Biochemist: The target is a bacterial ASCH domain-containing protein: MRALSIMQPWAWLIVHGYKPVENRKWPTSFRGPFLVHAGQKFDQAGYDVVRECYPEIQLPAPSEFPKGGIVGVATITDCVTRMNSSWFYGPYGFLLEDARPLPLVQFRGQLSFFDVPDKCLADPRAAHLTESAEVF

The starting minibinder is: MKVKILVSIMLDDGSVAFIMIRDGKVEPMNDNLPLEEYIKVGKKALEIYKELVKEGKIPPISVFSVKMKIKTKDGKVKEYNVKVKVFPDN

The two are predicted to dock like this:
Amino acid sequence: MRALSIMQPWAWLIVHGYKPVENRKWPTSFRGPFLVHAGQKFDQAGYDVVRECYPEIQLPAPSEFPKGGIVGVATITDCVTRMNSSWFYGPYGFLLEDARPLPLVQFRGQLSFFDVPDKCLADPRAAHLTESAEVF
Amino acid sequence: MKVKILVSIMLDDGSVAFIMIRDGKVEPMNDNLPLEEYIKVGKKALEIYKELVKEGKIPPISVFSVKMKIKTKDGKVKEYNVKVKVFPDN
Repeated sequence: MRALSIMQPWAWLIVHGYKPVENRKWPTSFRGPFLVHAGQKFDQAGYDVVRECYPEIQLPAPSEFPKGGIVGVATITDCVTRMNSSWFYGPYGFLLEDARPLPLVQFRGQLSFFDVPDKCLADPRAAHLTESAEVF
Repeated sequence: MKVKILVSIMLDDGSVAFIMIRDGKVEPMNDNLPLEEYIKVGKKALEIYKELVKEGKIPPISVFSVKMKIKTKDGKVKEYNVKVKVFPDN
């Protein structure tokens, strides 16, 4: 399955449905579901800005963000150069829908889109999220 | 009445420069640009905001984008895409 590496706290904001767009300097024709990978770096200034400007978002403490692996799934529906959202900075925005967090699966990230073998996604923690959705 | 303004600049390397403006004071939130450029972008964003509100073109609590040109002390002209988000400051 395709994956994209995103720095925290932005990966968390995406998979929890707060941030509806991923900003990139390059366009993509990719459409469909992808795995959100959280890199090893943490954007402390970005975290502080989100806490100040979006107090309704209940962020974890900086040390509690999952890093170095797959943290969720989302769907790219479009690639735009303009968007009326405070989360869009451009020059390209990948529009996101159906975001959902997953338990962390340790995985080494790569630049741009990269492939994650399906056997890595068979982790019981990921299966737990799927089973929870079926109960309701 | 009293507002805080977040100014966000998408940089060529994919990083973001953040500026918080409170009580007219321009405060850089990180160090992804020279201080001169933070101050120039922040002051210009505040002036644009004030003028747009005064002209009735935006509400006092709003989000807008602007393309800015600034001239640095070394004479270079730099152009930035800037997002401005305005919040109540209680």

All structures and effects on binding here are computed, not measured.

The first trial combines Phe18Tyr and Met20Ile on the binder's second strand. What happens?

Structural biologist: Phe18 starts against the target's Trp10, Gly46 and Val49, and Met20 against its Glu52. Predicted affinity increases, and this variant becomes the baseline. Tyr18 keeps the Gly46 and Val49 contacts, while Ile20 still meets Glu52. Isoleucine generally suits strands, and tyrosine preserves the aromatic ring, but neither edit can be credited separately.

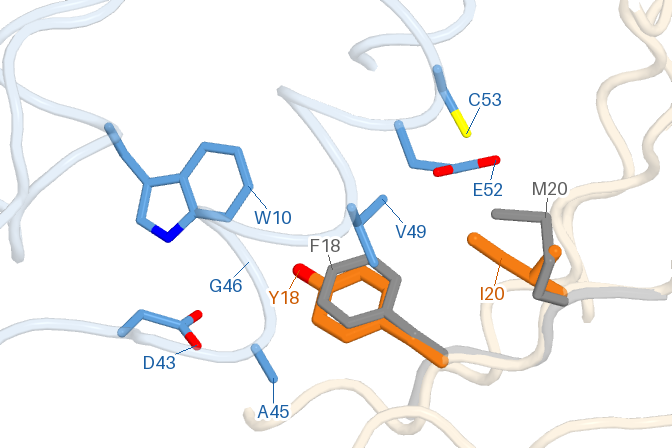
Phe18Tyr and Met20Ile, with old side chains in gray, new ones in orange, and target residues including Trp10, Gly46, Val49 and Glu52 in blue. Here and below, any dashes link polar atoms that lie close in one sampled model; only those that persist from model to model count as bonds in the text.

Biochemist: What about Arg22Gln with Asn30Leu?

Structural biologist: Arg22, on the second strand, forms a salt bridge with target Glu52, and the loop residue Asn30 rests on target Ala45. The calculation strongly disfavors the pair and yields no reliable bound arrangement. Losing the charge pair is a plausible cause, though the leucine may contribute.

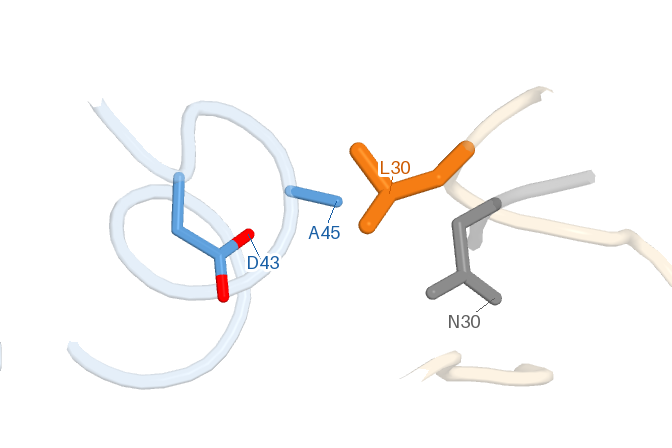
Asn30Leu beside target Asp43 and Ala45.

Biochemist: How does Gly14Asp fare?

Structural biologist: This second-strand glycine only grazes target Lys25. The edit is predicted to be neutral, so the baseline stays. Asp14 lies against Lys25, but despite their opposite charges no salt bridge appears, which may be why it adds nothing.

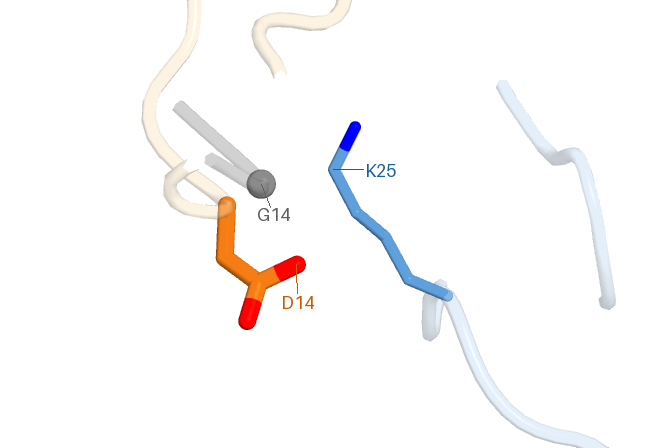
Gly14Asp and target Lys25.

Biochemist: And Leu6Phe together with Met29Arg?

Structural biologist: Leu6, on the first strand, touches the target's Val49 and Cys53, and Met29 reaches the same valine from a loop. Predicted affinity decreases sharply, and the binder cannot be placed with confidence. A bulkier ring might crowd this nonpolar patch, or a charge might be unwelcome there.

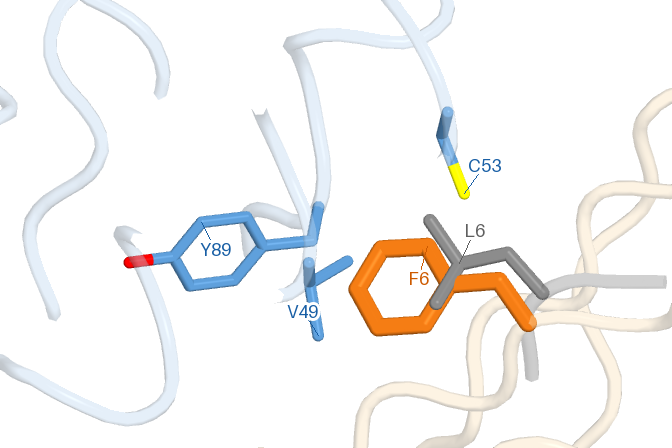
Leu6Phe with target Val49, Cys53 and Tyr89.

Biochemist: What does Lys4Asn do?

Structural biologist: Lys4, on the first strand, lies along target Glu52, forming a salt bridge with it and a hydrogen bond to its backbone. The variant comes out far behind in the prediction, with no dependable binding geometry. Asparagine is shorter and uncharged, so it probably cannot reproduce those interactions.

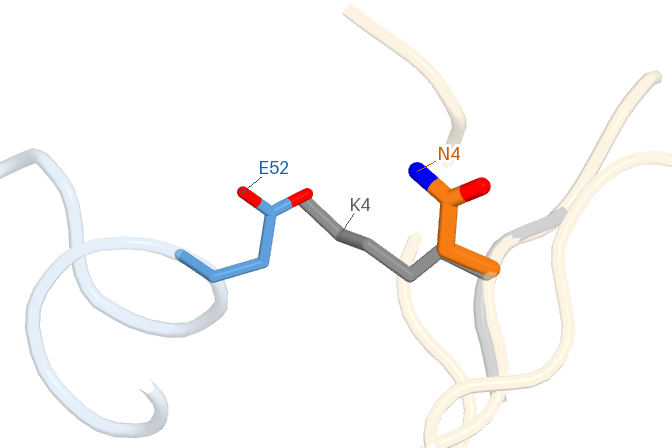
Lys4Asn near target Glu52, with the variant overlaid on the earlier design's pose.

Biochemist: What happens with Val63Ser, on the fourth strand?

Structural biologist: Val63 has only a glancing contact with target Asn84. Predicted affinity is essentially unchanged, and valine stays. Ser63 makes no lasting contact with the target, suggesting that little depends on this peripheral position.

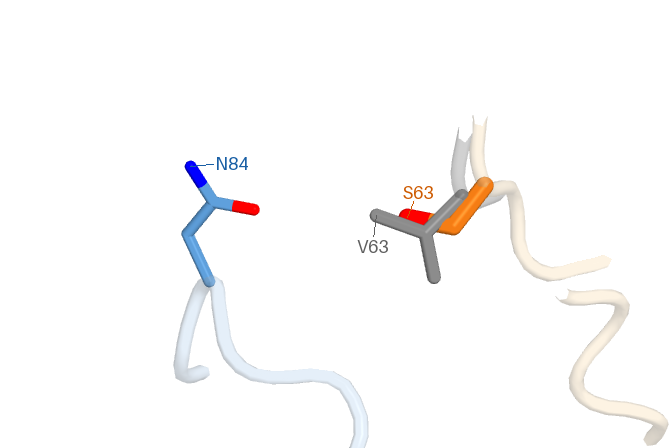
Val63Ser next to target Asn84.

Biochemist: Suppose Lys4Ser is paired with Asp12Leu.

Structural biologist: Lys4 holds target Glu52, while Asp12, in a loop, uses its backbone to hydrogen-bond with target Lys25. The combination is predicted to be highly deleterious, and the complex becomes uncertain. Serine lacks lysine's reach and charge, which could be explanation enough, but the effect of Leu12 is unresolved.

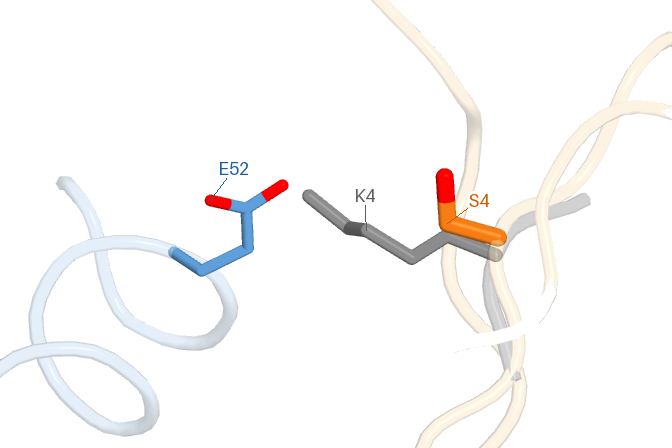
Lys4Ser with target Glu52.

Biochemist: How about Lys4Arg with Lys85Tyr?

Structural biologist: Lys4 again starts on target Glu52, and Lys85, on the fifth strand, leans against target Ser86. Predicted affinity decreases. There is no trustworthy placement from which to read new contacts. Arginine preserves the positive charge, so its different shape or the bulky tyrosine may be responsible.

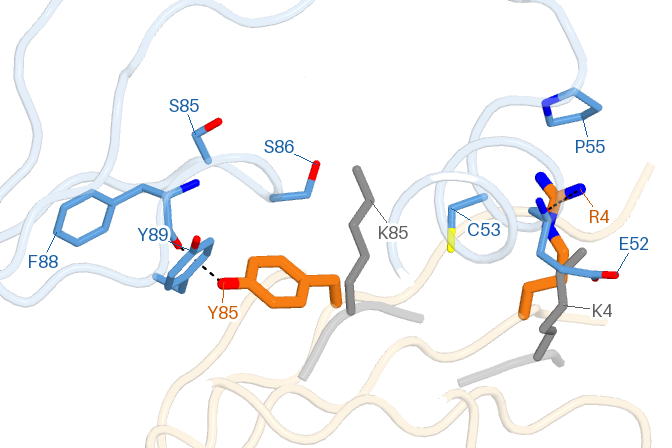
Lys4Arg and Lys85Tyr among target residues including Glu52, Cys53, Ser86 and Tyr89.

Biochemist: And Arg22Glu alone?

Structural biologist: That replaces the arginine bridging to target Glu52, and the calculation disfavors it. Glu22 puts a negative charge close to Glu52, presumably turning attraction into repulsion.

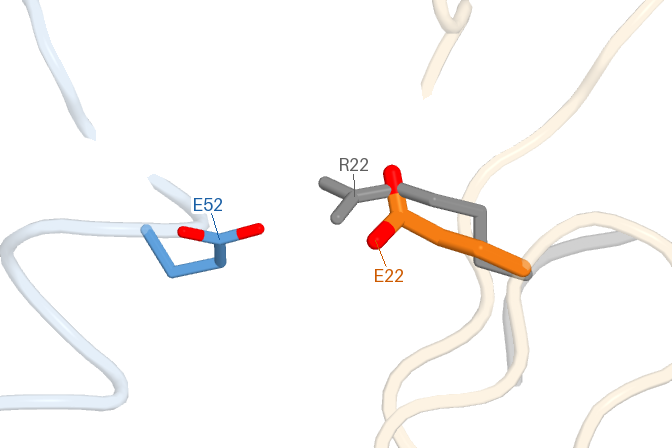
Arg22Glu beside target Glu52.

Biochemist: What follows from Tyr18Glu?

Structural biologist: Tyr18 covers the target's Gly46 and Val49. There is a large decrease in predicted affinity, and no well-defined complex emerges. Glycine leaves room for a broad ring to lie against the target helix, and valine offers a nonpolar surface. A carboxylate, which prefers water, is probably a poor substitute there.

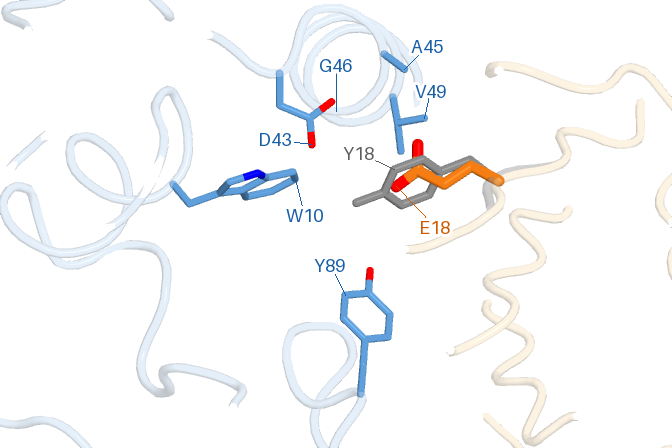
Tyr18Glu overlaid on the earlier design's pose, near target Trp10, Asp43, Gly46 and Val49.

Biochemist: What about Lys83His, on the fifth strand?

Structural biologist: Lys83 hydrogen-bonds to the target backbone at Ser85 and Phe88. The edit is predicted to be beneficial and joins the baseline. His83 keeps the bond to Phe88 and nestles against both Phe88 and Tyr89, so a compact ring that can hydrogen-bond seems to suit this aromatic loop. Elsewhere, binder Met10 gains contact with target Asn23 and Arg24, and binder Tyr18 forms a hydrogen bond to target Asp43, which may also help.

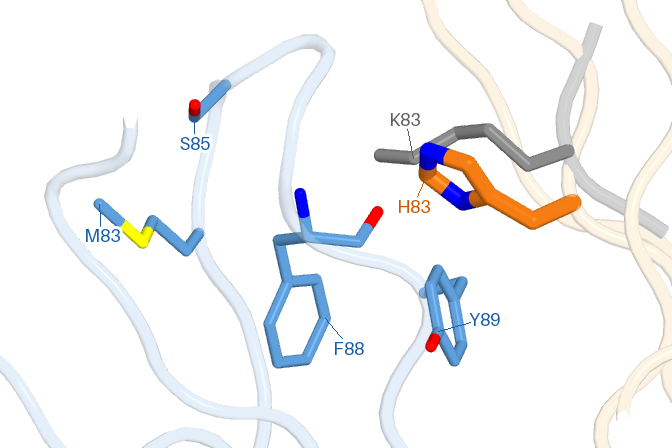
Lys83His with target Met83, Ser85, Phe88 and Tyr89.

Biochemist: How does Met10Tyr compare with that baseline?

Structural biologist: From the first strand, Met10 touches the target's Asn23, Arg24, Lys25 and Tyr89. The prediction puts the variant far behind. Tyr10 retains only Tyr89, while binder Ser8 and Val16 lose their contacts with that residue and His83 no longer rests against target Phe88. Flexible methionine apparently fits between two stretches of the target in a way the rigid ring cannot.

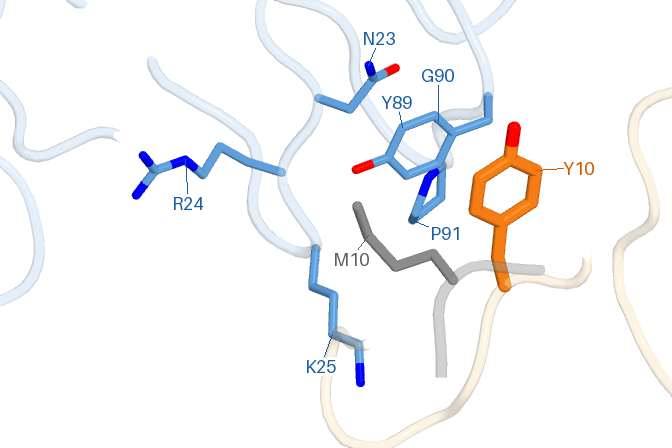
Met10Tyr among target residues including Asn23, Arg24, Lys25 and Tyr89.

Biochemist: What does Arg22Met give?

Structural biologist: Arg22 still has its salt bridge to target Glu52 in the baseline. With methionine, predicted affinity decreases. Met22 merely brushes the glutamate, suggesting that a long side chain is insufficient without the positive charge.

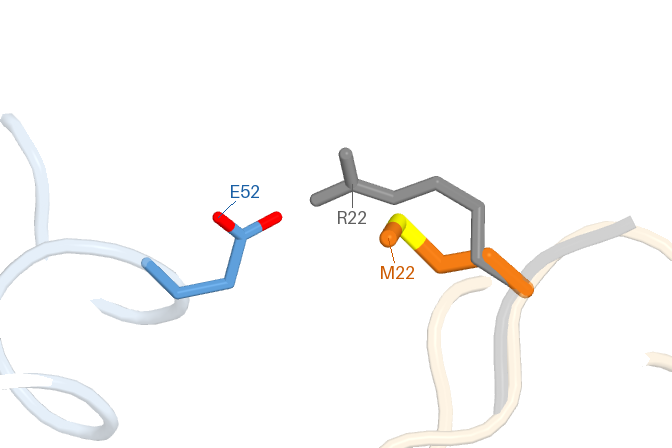
Arg22Met near target Glu52.

Biochemist: And Arg22Asp?

Structural biologist: The same salt bridge is removed, and the edit is predicted to be deleterious. Asp22 brings a like charge near target Glu52. A new salt bridge between binder Asp12 and target Lys25 evidently does not compensate. Every replacement of Arg22 so far fits a preference for positive charge.

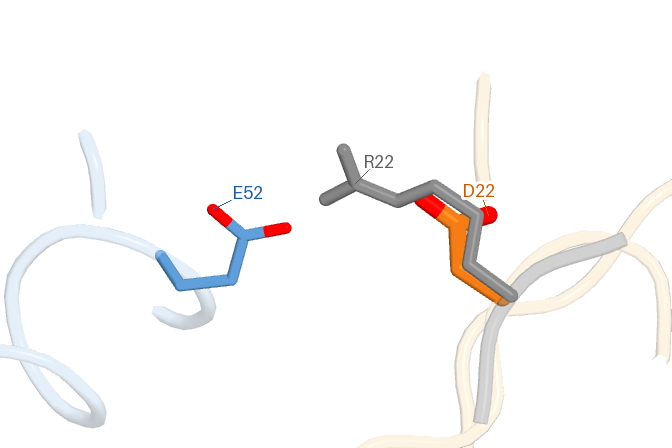
Arg22Asp and target Glu52.

Biochemist: What happens when Lys4Met accompanies Phe87Asn?

Structural biologist: Lys4 pairs with target Glu52, and Phe87, on the fifth strand, sits against target Cys53 and Tyr54. The calculation disfavors this heavily. Met4 touches Glu52 and Cys53 but makes neither the salt bridge nor the hydrogen bond. Asn87 bonds to the Cys53 backbone but gives up the ring's packing. Either loss, or both, could account for the result.

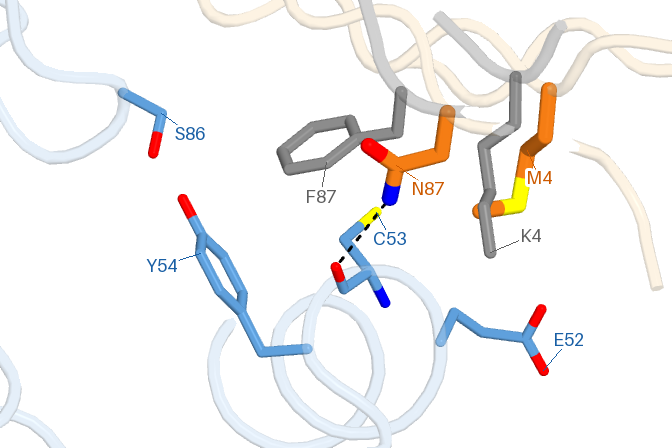
Lys4Met and Phe87Asn with target Glu52, Cys53, Tyr54 and Ser86.

Biochemist: How about Leu11Tyr plus Tyr18Met?

Structural biologist: Leu11, on the first strand, scarcely reaches target Lys25. Tyr18 now contacts the target's Trp10, Ala45, Gly46 and Val49 and hydrogen-bonds to its Asp43. Predicted affinity decreases steeply, leaving the binder's position unclear. Losing the ring and hydroxyl of Tyr18 is a likely cause, in line with Tyr18Glu, although added bulk at position 11 could matter too.

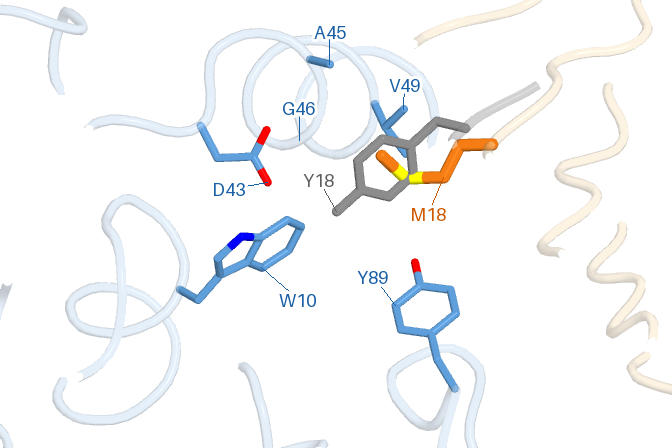
Tyr18Met near target Trp10, Asp43, Ala45, Gly46 and Val49.

Biochemist: What does Lys85Ala do?

Structural biologist: Lys85 touches target Ser86 and, in this baseline, hydrogen-bonds to its backbone. The variant comes out far ahead in the prediction and becomes the baseline. Ala85 keeps the Ser86 contact without the bond. Binder Phe87 now also reaches Ser86, Val63 meets target Ser85, and Met10 meets target Pro91. Trimming a long, charged side chain may let the surfaces settle together and avoid the cost of stripping water from the lysine.

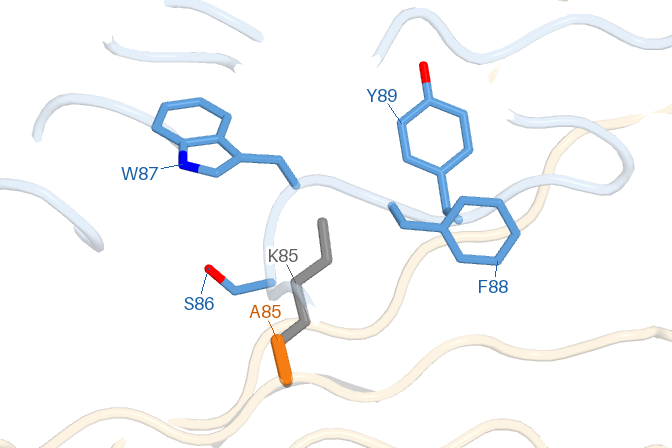
Lys85Ala beside target Ser86, Trp87, Phe88 and Tyr89.

Biochemist: And Val63Asn with Ser65Asn, both on the fourth strand?

Structural biologist: Val63 now lies against the target's Asn84, Ser85 and Ser86, while Ser65 has no consistent partner. The pair is predicted to be neutral and is not kept. Asn63 hydrogen-bonds to Asn84 and the Ser85 backbone, and Asn65 to the backbone of target Tyr89. These bonds may simply replace ones to water, giving little net gain.

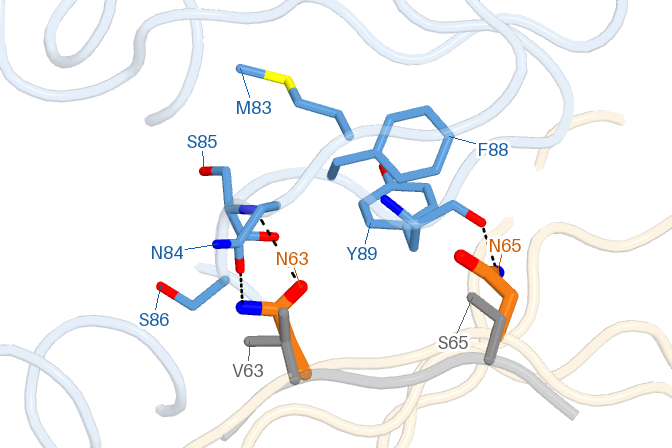
Val63Asn and Ser65Asn with target residues including Asn84, Ser85, Ser86 and Tyr89.

Biochemist: How does Ser8His fare?

Structural biologist: Ser8, on the first strand, contacts target Tyr89. The variant comes out about level in the prediction, so serine stays. His8 touches the same tyrosine. Binder Tyr18 gains packing against target Asp43, while Met10 loses target Asn23 and Arg24, so the changes may offset each other.

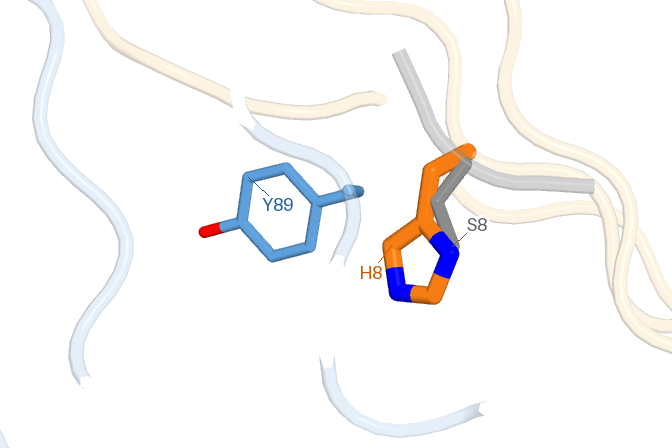
Ser8His next to target Tyr89.

Biochemist: Which design is best overall?

Structural biologist: The one carrying Phe18Tyr, Met20Ile, Lys83His and Lys85Ala. Its predicted affinity is far above that of the starting design, and its interface is modelled with confidence.

Its sequence is: MKVKILVSIMLDDGSVAYIIIRDGKVEPMNDNLPLEEYIKVGKKALEIYKELVKEGKIPPISVFSVKMKIKTKDGKVKEYNVHVAVFPDN

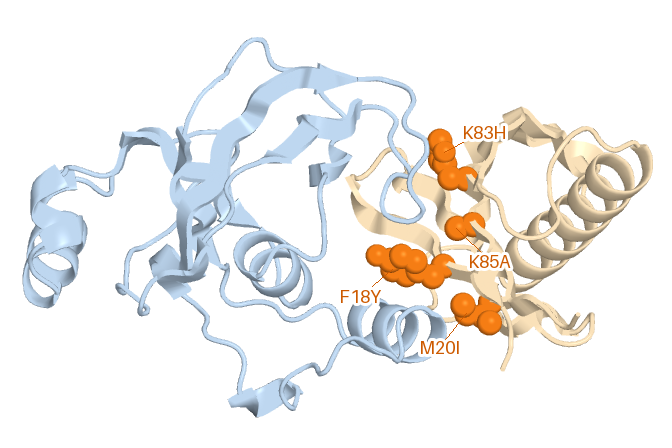
The whole final complex, with the target in pale blue, the binder in pale orange and side chains that differ from the start as orange spheres.

Biochemist: So what does this target want from a binder?

Structural biologist: Beside target Glu52, the predictions favor long, positively charged side chains, namely binder Lys4 and Arg22. Along the same target helix, they favor an aromatic ring at binder position 18 over Gly46 and Val49, where tyrosine can also hydrogen-bond to target Asp43. The binder's Leu6, Met29 and Phe87 supply nonpolar contacts around target Val49, Cys53 and Tyr54, although the evidence for each comes only from paired edits.

Against the target loop from Asn84 to Pro91, the calculation prefers a flexible methionine at binder position 10, a histidine at 83 beside the aromatic residues, and a small alanine at 85. Binder positions 8, 14, 63 and 65 tolerate the replacements tried, with no predicted gain even when hydrogen bonds are added.

The predictions argue against neutral or acidic residues at binder positions 4 and 22, with acids tested only at 22, and against a carboxylate at 18 or a bulky ring at 10. They also disfavor a long lysine at 85, even though it can make a hydrogen bond that alanine cannot.